The terminal glycine of the molybdopterin synthase sulfur carrier subunit is the residue that carries its sulfur. In the Bacillaceae protein targeted here, it ended a tail that formed part of the site for an antibody Fv.

Target sequence: MIKVLLFAHLKDALGKEEVSIDAAGLTIAAVKEKLAADFKLEGLDAVMAAVNEEFADEDTVVTDGDIVAFIPPVSGG

Starting design: VH: QVQLVQSGAEVKKPGASVKVSCKAFGYDFTYEFTHWVRQAPGQGLEWVGWIIAKIGITNYAQKFQGRVTMTRDTSISTAYMELSRLRSDDTAVYYCARGNLQILAFDIWGQGTMVTVSS VL: DIQMTQSPSSVSASVGDRVTIACRASESIGNYLNWYQQRPGKAPQLLIYAASTLQSGVPSRFSGSGSGTDFTLTINSLQPEDFATYYCQQAKMRTTTFGGGTKLEIK

In silico complex, binder last:
Amino acid sequence: MIKVLLFAHLKDALGKEEVSIDAAGLTIAAVKEKLAADFKLEGLDAVMAAVNEEFADEDTVVTDGDIVAFIPPVSGG
Amino acid sequence: QVQLVQSGAEVKKPGASVKVSCKAFGYDFTYEFTHWVRQAPGQGLEWVGWIIAKIGITNYAQKFQGRVTMTRDTSISTAYMELSRLRSDDTAVYYCARGNLQILAFDIWGQGTMVTVSS
Amino acid sequence: DIQMTQSPSSVSASVGDRVTIACRASESIGNYLNWYQQRPGKAPQLLIYAASTLQSGVPSRFSGSGSGTDFTLTINSLQPEDFATYYCQQAKMRTTTFGGGTKLEIK
């Protein structure tokens, strides 16, 4: 299980600030796909990703207990 | 009321460090960006970096990479900026500002903290 | 980093004048451009975001226009309180930069 933190339009679209999902072992790219599919969540292409207080790229693999954040850019919505 | 309140002025010698605080009132600062911007006397605004308090992730302007550290204490709604190895050209007013994610702009600014670096 | 160039660096004008201030980005920033006013000895204040949207409480004599790389702040019928320094800011992803500022002085 990982905890996903949602900001700005992502939080608004889902109506929640965070969700827990069964995604340990997935890449950030795969986590985005799972969120899009499971929650019909759009707008994940342009966001920044972080894992446990560090920026992460699309290839970063998440592990059980990780906190993953998807943060809209400062300038882009 | 929504506001940001900063710590008082500092006088430092070259080589020292300074840590400025920025306390948020009237909003959940953990879900917004807190930016730091400085302004040397008679000069323009220079972005230093940002922190998102909820997760502690930071991003610094290249010029400050390796000398600046931004932290927070969510229990007291306070962000911090520490600048190390100070030089005379670090003399400036340092502002914190809310990066409002709804409008993508700095809509609330602290009052500024004057940091003077002199030998 | 995206460079922001403001012009002019200073302008002298009289109460009642119309003034325009230009801001140019080194690459396209869409409409992610903000304007701030800074009175002497005070923190900056947000005037305009998203190139043309007035912040709440900002008088209608202020307007912004432009997109891409070229942006303009216009002040119609200057008032005494408008004599200040104005900054543009690009608000595009991860980093942000300010223009060099335009000081508006009374003639």

Every structure here was predicted, and every binding outcome was computed from those models rather than measured. Numbering runs sequentially along each chain. Binder residues are marked VH or VL, and unmarked residues belong to the target.

At the start, the VH loops covered a largely hydrophobic surface that included the target's F7, F55 and I71. VL CDR3 lay against M48 and F55 and made backbone hydrogen bonds to S75 in the tail. Each mutant was built on and compared with the incumbent, the best design up to that point.

## Mutant 1: VH 33 and VL 93

Two swaps came together: F to G at VH position 33 and M to S at VL position 93. The phenylalanine had touched I71 and V74, while the methionine had met P73 and bonded to S75 through its backbone.

Computed binding held level, and the start remained the incumbent. VH G33 made no lasting contact and VH W50 lost F55, but VL S93 and VL R94 both made backbone hydrogen bonds to S75. Extra bonding to the tail may have offset the lost packing, though neither swap was tested alone.

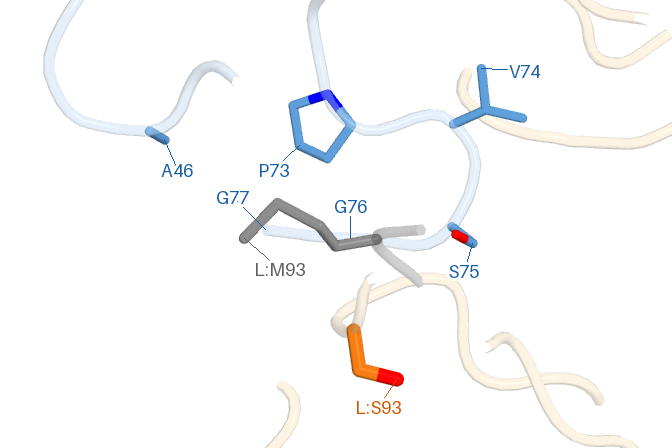
M to S at VL position 93, with the old side chain gray, the new one orange and target residues including P73 and S75 blue. Each close-up shows one of several predicted models, with close polar atoms joined by dashes; only those that persist from model to model count as bonds in the text.

## Mutant 2: VH 57

The swap was I to N at VH position 57, in CDR2, where isoleucine had rested against E53, E54 and F55.

Computed binding went down, and the mutant could not be placed reliably on the target. A polar amide was probably a poor substitute for hydrocarbon beside the F55 ring.

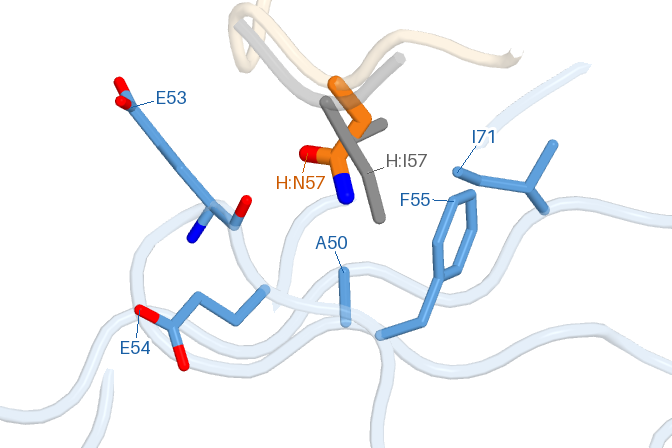
I to N at VH position 57, near target E53, E54 and F55.

## Mutant 3: VH 31

In CDR1, Y to D at VH position 31 replaced a tyrosine that had lain against F7 and E17 and hydrogen-bonded to the latter.

This sent computed binding down, leaving no trustworthy model of the complex. Aspartate likely gave up the ring's packing while bringing a negative charge toward the acidic E17.

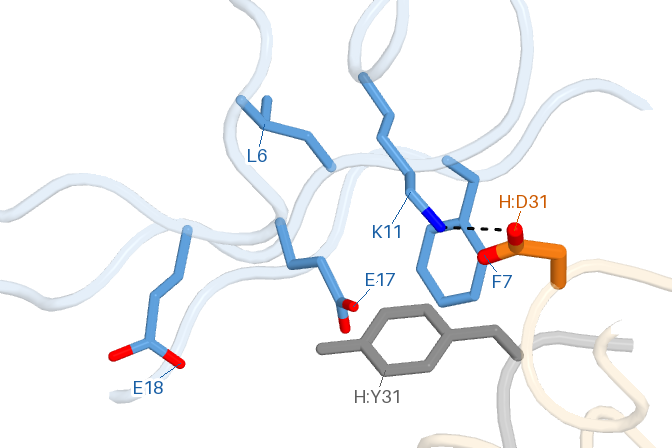
Y to D at VH position 31, near target F7, K11 and E17.

## Mutant 4: VL 91

Next came A to N at VL position 91, a CDR3 residue whose backbone had hydrogen-bonded to S75.

Computed binding barely moved, so alanine stayed. The asparagine had no persistent contact with the target, which suggested that this particular bond to the tail was dispensable.

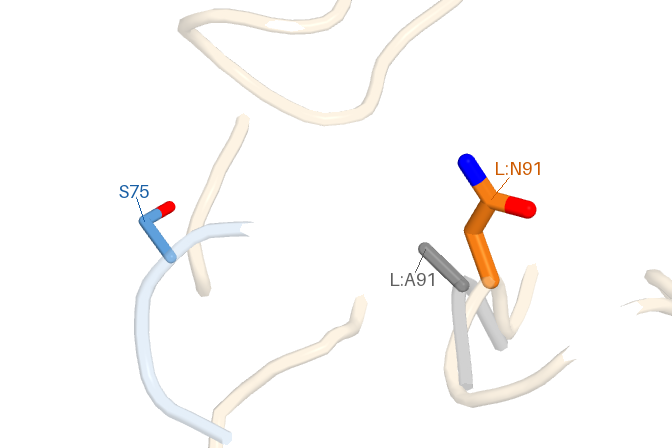
A to N at VL position 91, with target S75.

## Mutant 5: VH 55

The swap of I to S at VH position 55 changed a CDR2 residue that had sat against A69, on a target strand.

Computed binding went down sharply, and no dependable pose emerged. Serine was presumably too small and polar to cover this hydrophobic spot.

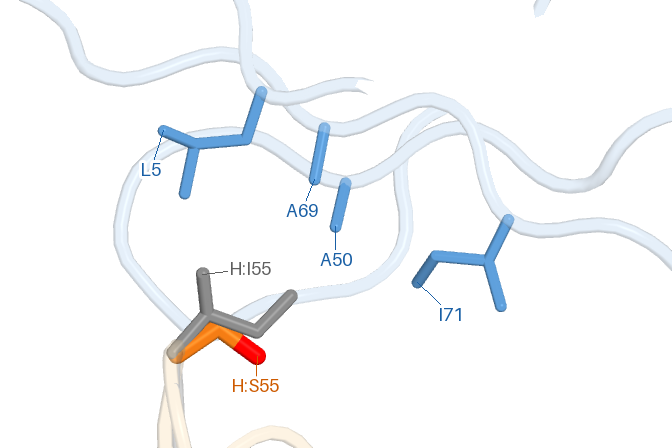
I to S at VH position 55, with the mutant overlaid on the earlier pose near target L5, A69 and I71.

## Mutant 6: VH 101

In CDR3, L to V at VH position 101 shortened a side chain that had touched F7 and A8.

There was no real change in computed binding, and leucine was retained. Valine met A8 and G77, while VH H35 and VH A105 gained hydrogen bonds to the backbones of S75 and G76, respectively. These tail contacts may have made up for leaving F7.

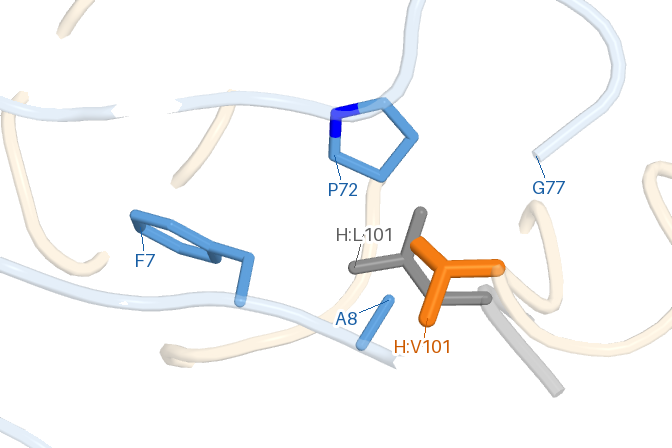
L to V at VH position 101, near target F7, A8 and G77.

## Mutant 7: VH 57

This mutant carried I to L at VH position 57, moving a branch in the side chain that had contacted E53, E54 and F55.

Computed binding went up, making this the incumbent. Leucine kept E54 and F55 but not E53, and VL Y32 reached G77. Its shape perhaps settled better against F55 while preserving the hydrophobic character that asparagine had lacked.

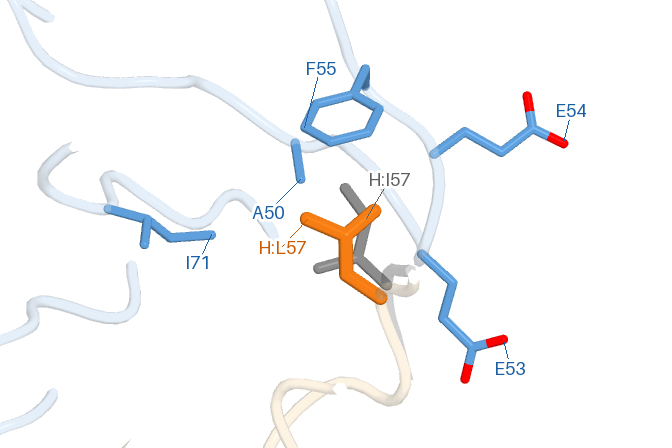
I to L at VH position 57, near target A50, E54 and F55.

## Mutant 8: VH 57

The swap of L to D at VH position 57 replaced the new leucine beside E54 and F55.

Computed binding went down steeply, and the complex could not be modelled with confidence. A carboxylate here probably both sacrificed hydrophobic packing and was repelled by E53 and E54.

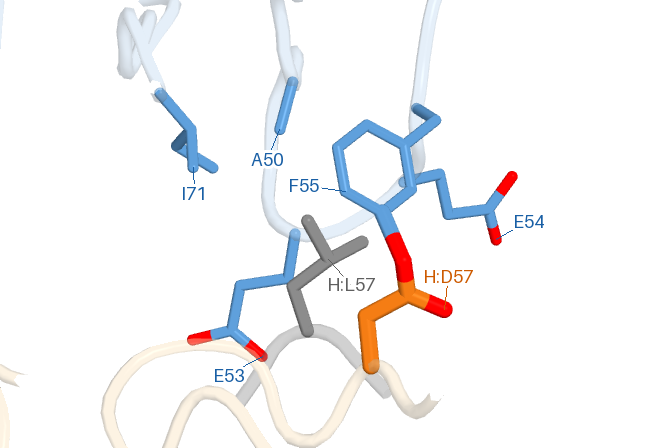
L to D at VH position 57, near target E53, E54 and F55.

## Mutant 9: VH 101

With L to F at VH position 101, a ring replaced a leucine that touched A8 and V74 in the incumbent.

Computed binding stayed about the same, and the swap was set aside. Phenylalanine reached F7, A8, I71 and P72, but VH F33 lost M48 and I71, and VL Y32 lost G77. The ring seemed to gain its contacts at other residues' expense.

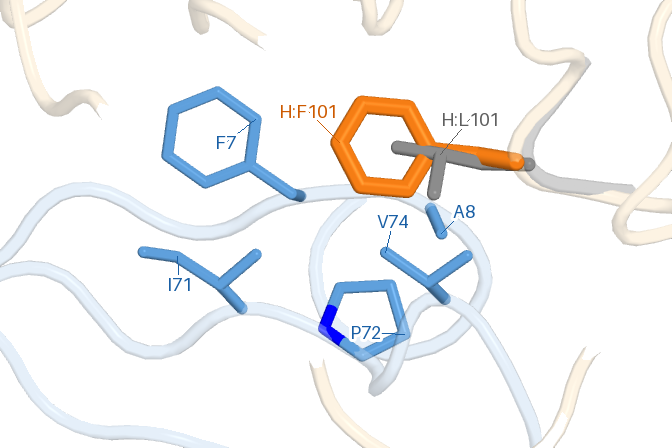
L to F at VH position 101, near target F7, A8, I71 and P72.

## Mutant 10: VH 102

The swap was Q to Y at VH position 102, in CDR3, where glutamine had only grazed A8 and the helix residues H9 and D12.

Computed binding went up, and tyrosine joined the incumbent. It lay against A8 and D12 and hydrogen-bonded to both D12 and the A8 backbone, although VL Y32 lost G77. A rigid ring with a hydroxyl likely suited a patch offering both packing and polar partners.

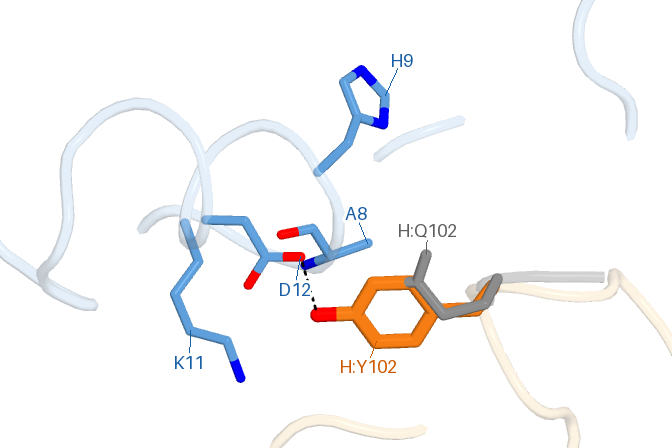
Q to Y at VH position 102, near target A8, H9 and D12.

## Mutant 11: VH 102 and VL 94

This mutant paired Y to W at VH position 102 with R to I at VL position 94. The tyrosine had packed and bonded with A8 and D12, and the arginine had leaned on M48 and F55.

Computed binding went down by a wide margin. Tryptophan touched A8, H9 and D12 without either hydrogen bond, and the new isoleucine kept only M48, while VH I55 gained L5. Losing the bonds, the F55 contact or both could have been responsible.

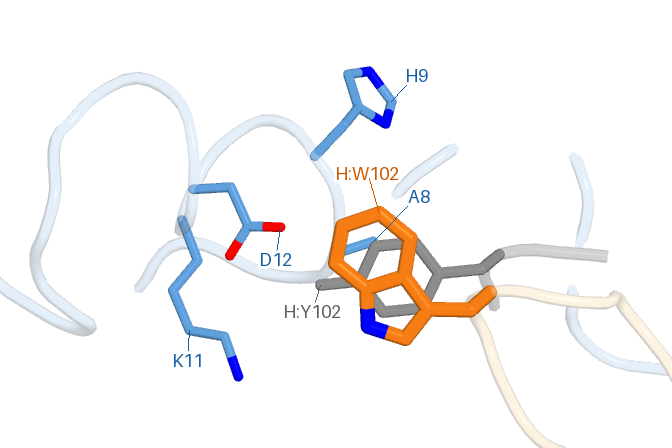
Y to W at VH position 102, near target A8, H9 and D12.

## Mutant 12: VH 57

The swap of L to W at VH position 57 enlarged a residue that by then contacted A50, E54 and F55.

Computed binding went down. Tryptophan touched A50, E53, F55 and I71 and bonded to the E53 backbone, but VH I52 lost I71 and VH I55 traded A69 for L5. Its bulk probably unsettled CDR2, outweighing gains that included a bond from VL Y32 to the S75 backbone.

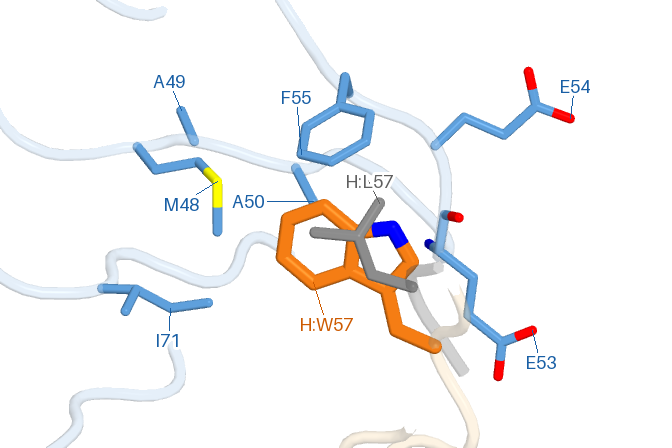
L to W at VH position 57, near target A50, E53, F55 and I71.

## Mutant 13: VL 92

In CDR3, K to G at VL position 92 replaced a lysine that had touched S75 and bonded to it through the backbone.

Computed binding went up, and this mutant became the incumbent. Glycine had no stable target contact, but VL M93 gained M48 and P72, and framework residue VH R72 formed a salt bridge with E53. Glycine's flexibility may have let the Fv seat itself differently.

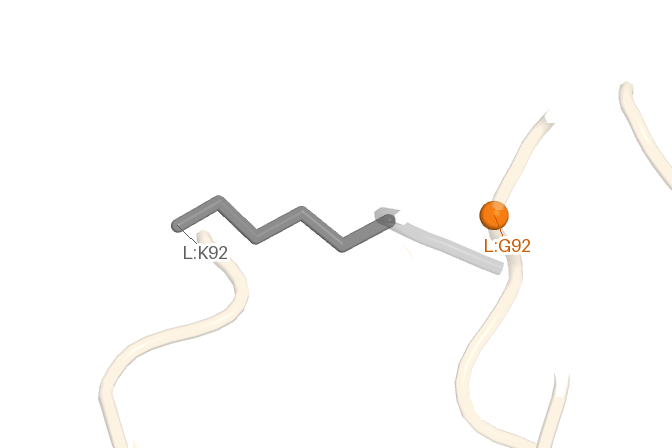
K to G at VL position 92, with the earlier binder overlaid on the new pose.

## Mutant 14: VH 101 and VH 106

Two CDR3 swaps were combined: L to I at VH position 101 and F to L at VH position 106. The old leucine had contacted F7 and I71, whereas the phenylalanine had no regular target partner.

Computed binding went up, and both were carried forward. VH I101 touched F7, A8 and I71, while VH L106 still made no lasting contact. VH Y31 regained its hydrogen bond to E17, and VH Y102 lost its bond to A8. Better interface packing or a shift within the loop could explain the gain, but neither swap could be credited alone.

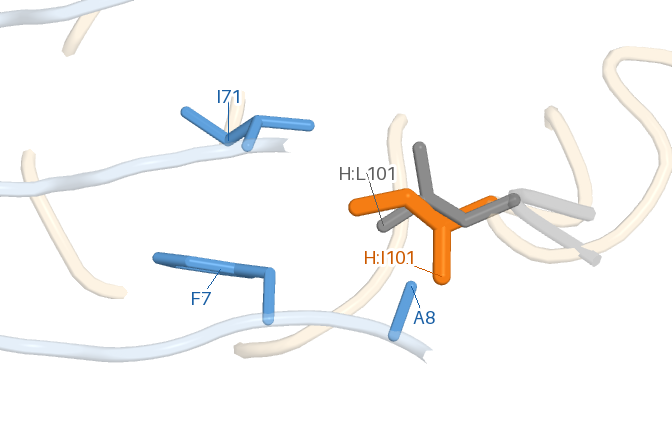
L to I at VH position 101, near target F7, A8 and I71.

## Mutant 15: VH 55

The swap of I to V at VH position 55 trimmed a side chain that lay against L5 and A69.

Computed binding was essentially unchanged, so the incumbent stood. Valine kept A69 and met F7 in place of L5. Unlike serine, it apparently offered enough hydrophobic surface.

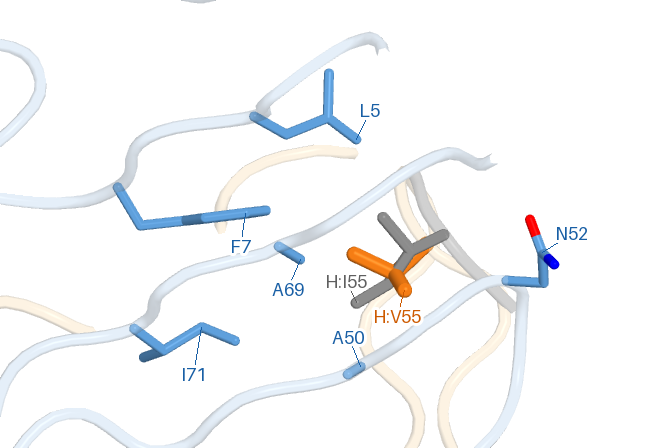
I to V at VH position 55, near target L5, F7 and A69.

## What the predictions favored

Mutant 14 was the best overall, with computed binding far above the start and a confidently predicted interface. It carried VH L57, VH I101, VH Y102, VH L106 and VL G92.

Final design: VH: QVQLVQSGAEVKKPGASVKVSCKAFGYDFTYEFTHWVRQAPGQGLEWVGWIIAKIGLTNYAQKFQGRVTMTRDTSISTAYMELSRLRSDDTAVYYCARGNIYILALDIWGQGTMVTVSS VL: DIQMTQSPSSVSASVGDRVTIACRASESIGNYLNWYQQRPGKAPQLLIYAASTLQSGVPSRFSGSGSGTDFTLTINSLQPEDFATYYCQQAGMRTTTFGGGTKLEIK

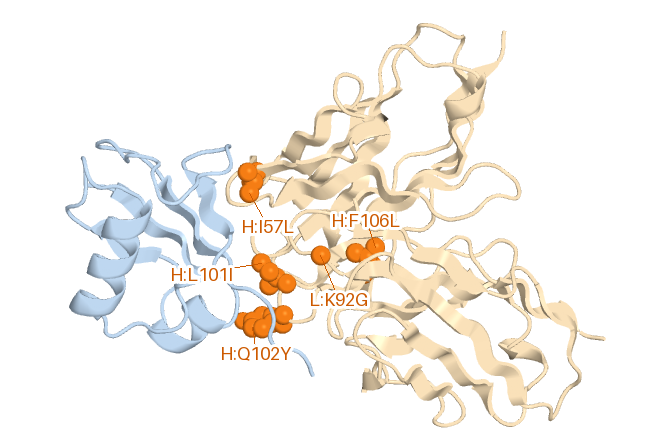
The whole final complex, with the target pale blue, the binder pale orange and side chains that differ from the start as orange spheres.

The predictions favored hydrophobic cover over the target's F7, F55, A69 and I71. VH 57 did best with leucine, and VH 55 accepted isoleucine or valine. VH 101 tolerated several hydrophobic sizes, with isoleucine favored in combination with VH L106. VH W50 and VL R94 covered M48 and F55, though neither was tested alone.

Tyrosines suited the acidic residues bordering that surface, with VH Y31 meeting E17 and VH Y102 meeting D12. Individual bonds from VL CDR3 to S75 appeared expendable, and glycine was preferred to lysine at VL 92.

The models argued against aspartate at VH 31 or VH 57, small polar residues at VH 55 or VH 57, and tryptophan at VH 57. They also disfavored pairing tryptophan at VH 102 with isoleucine at VL 94.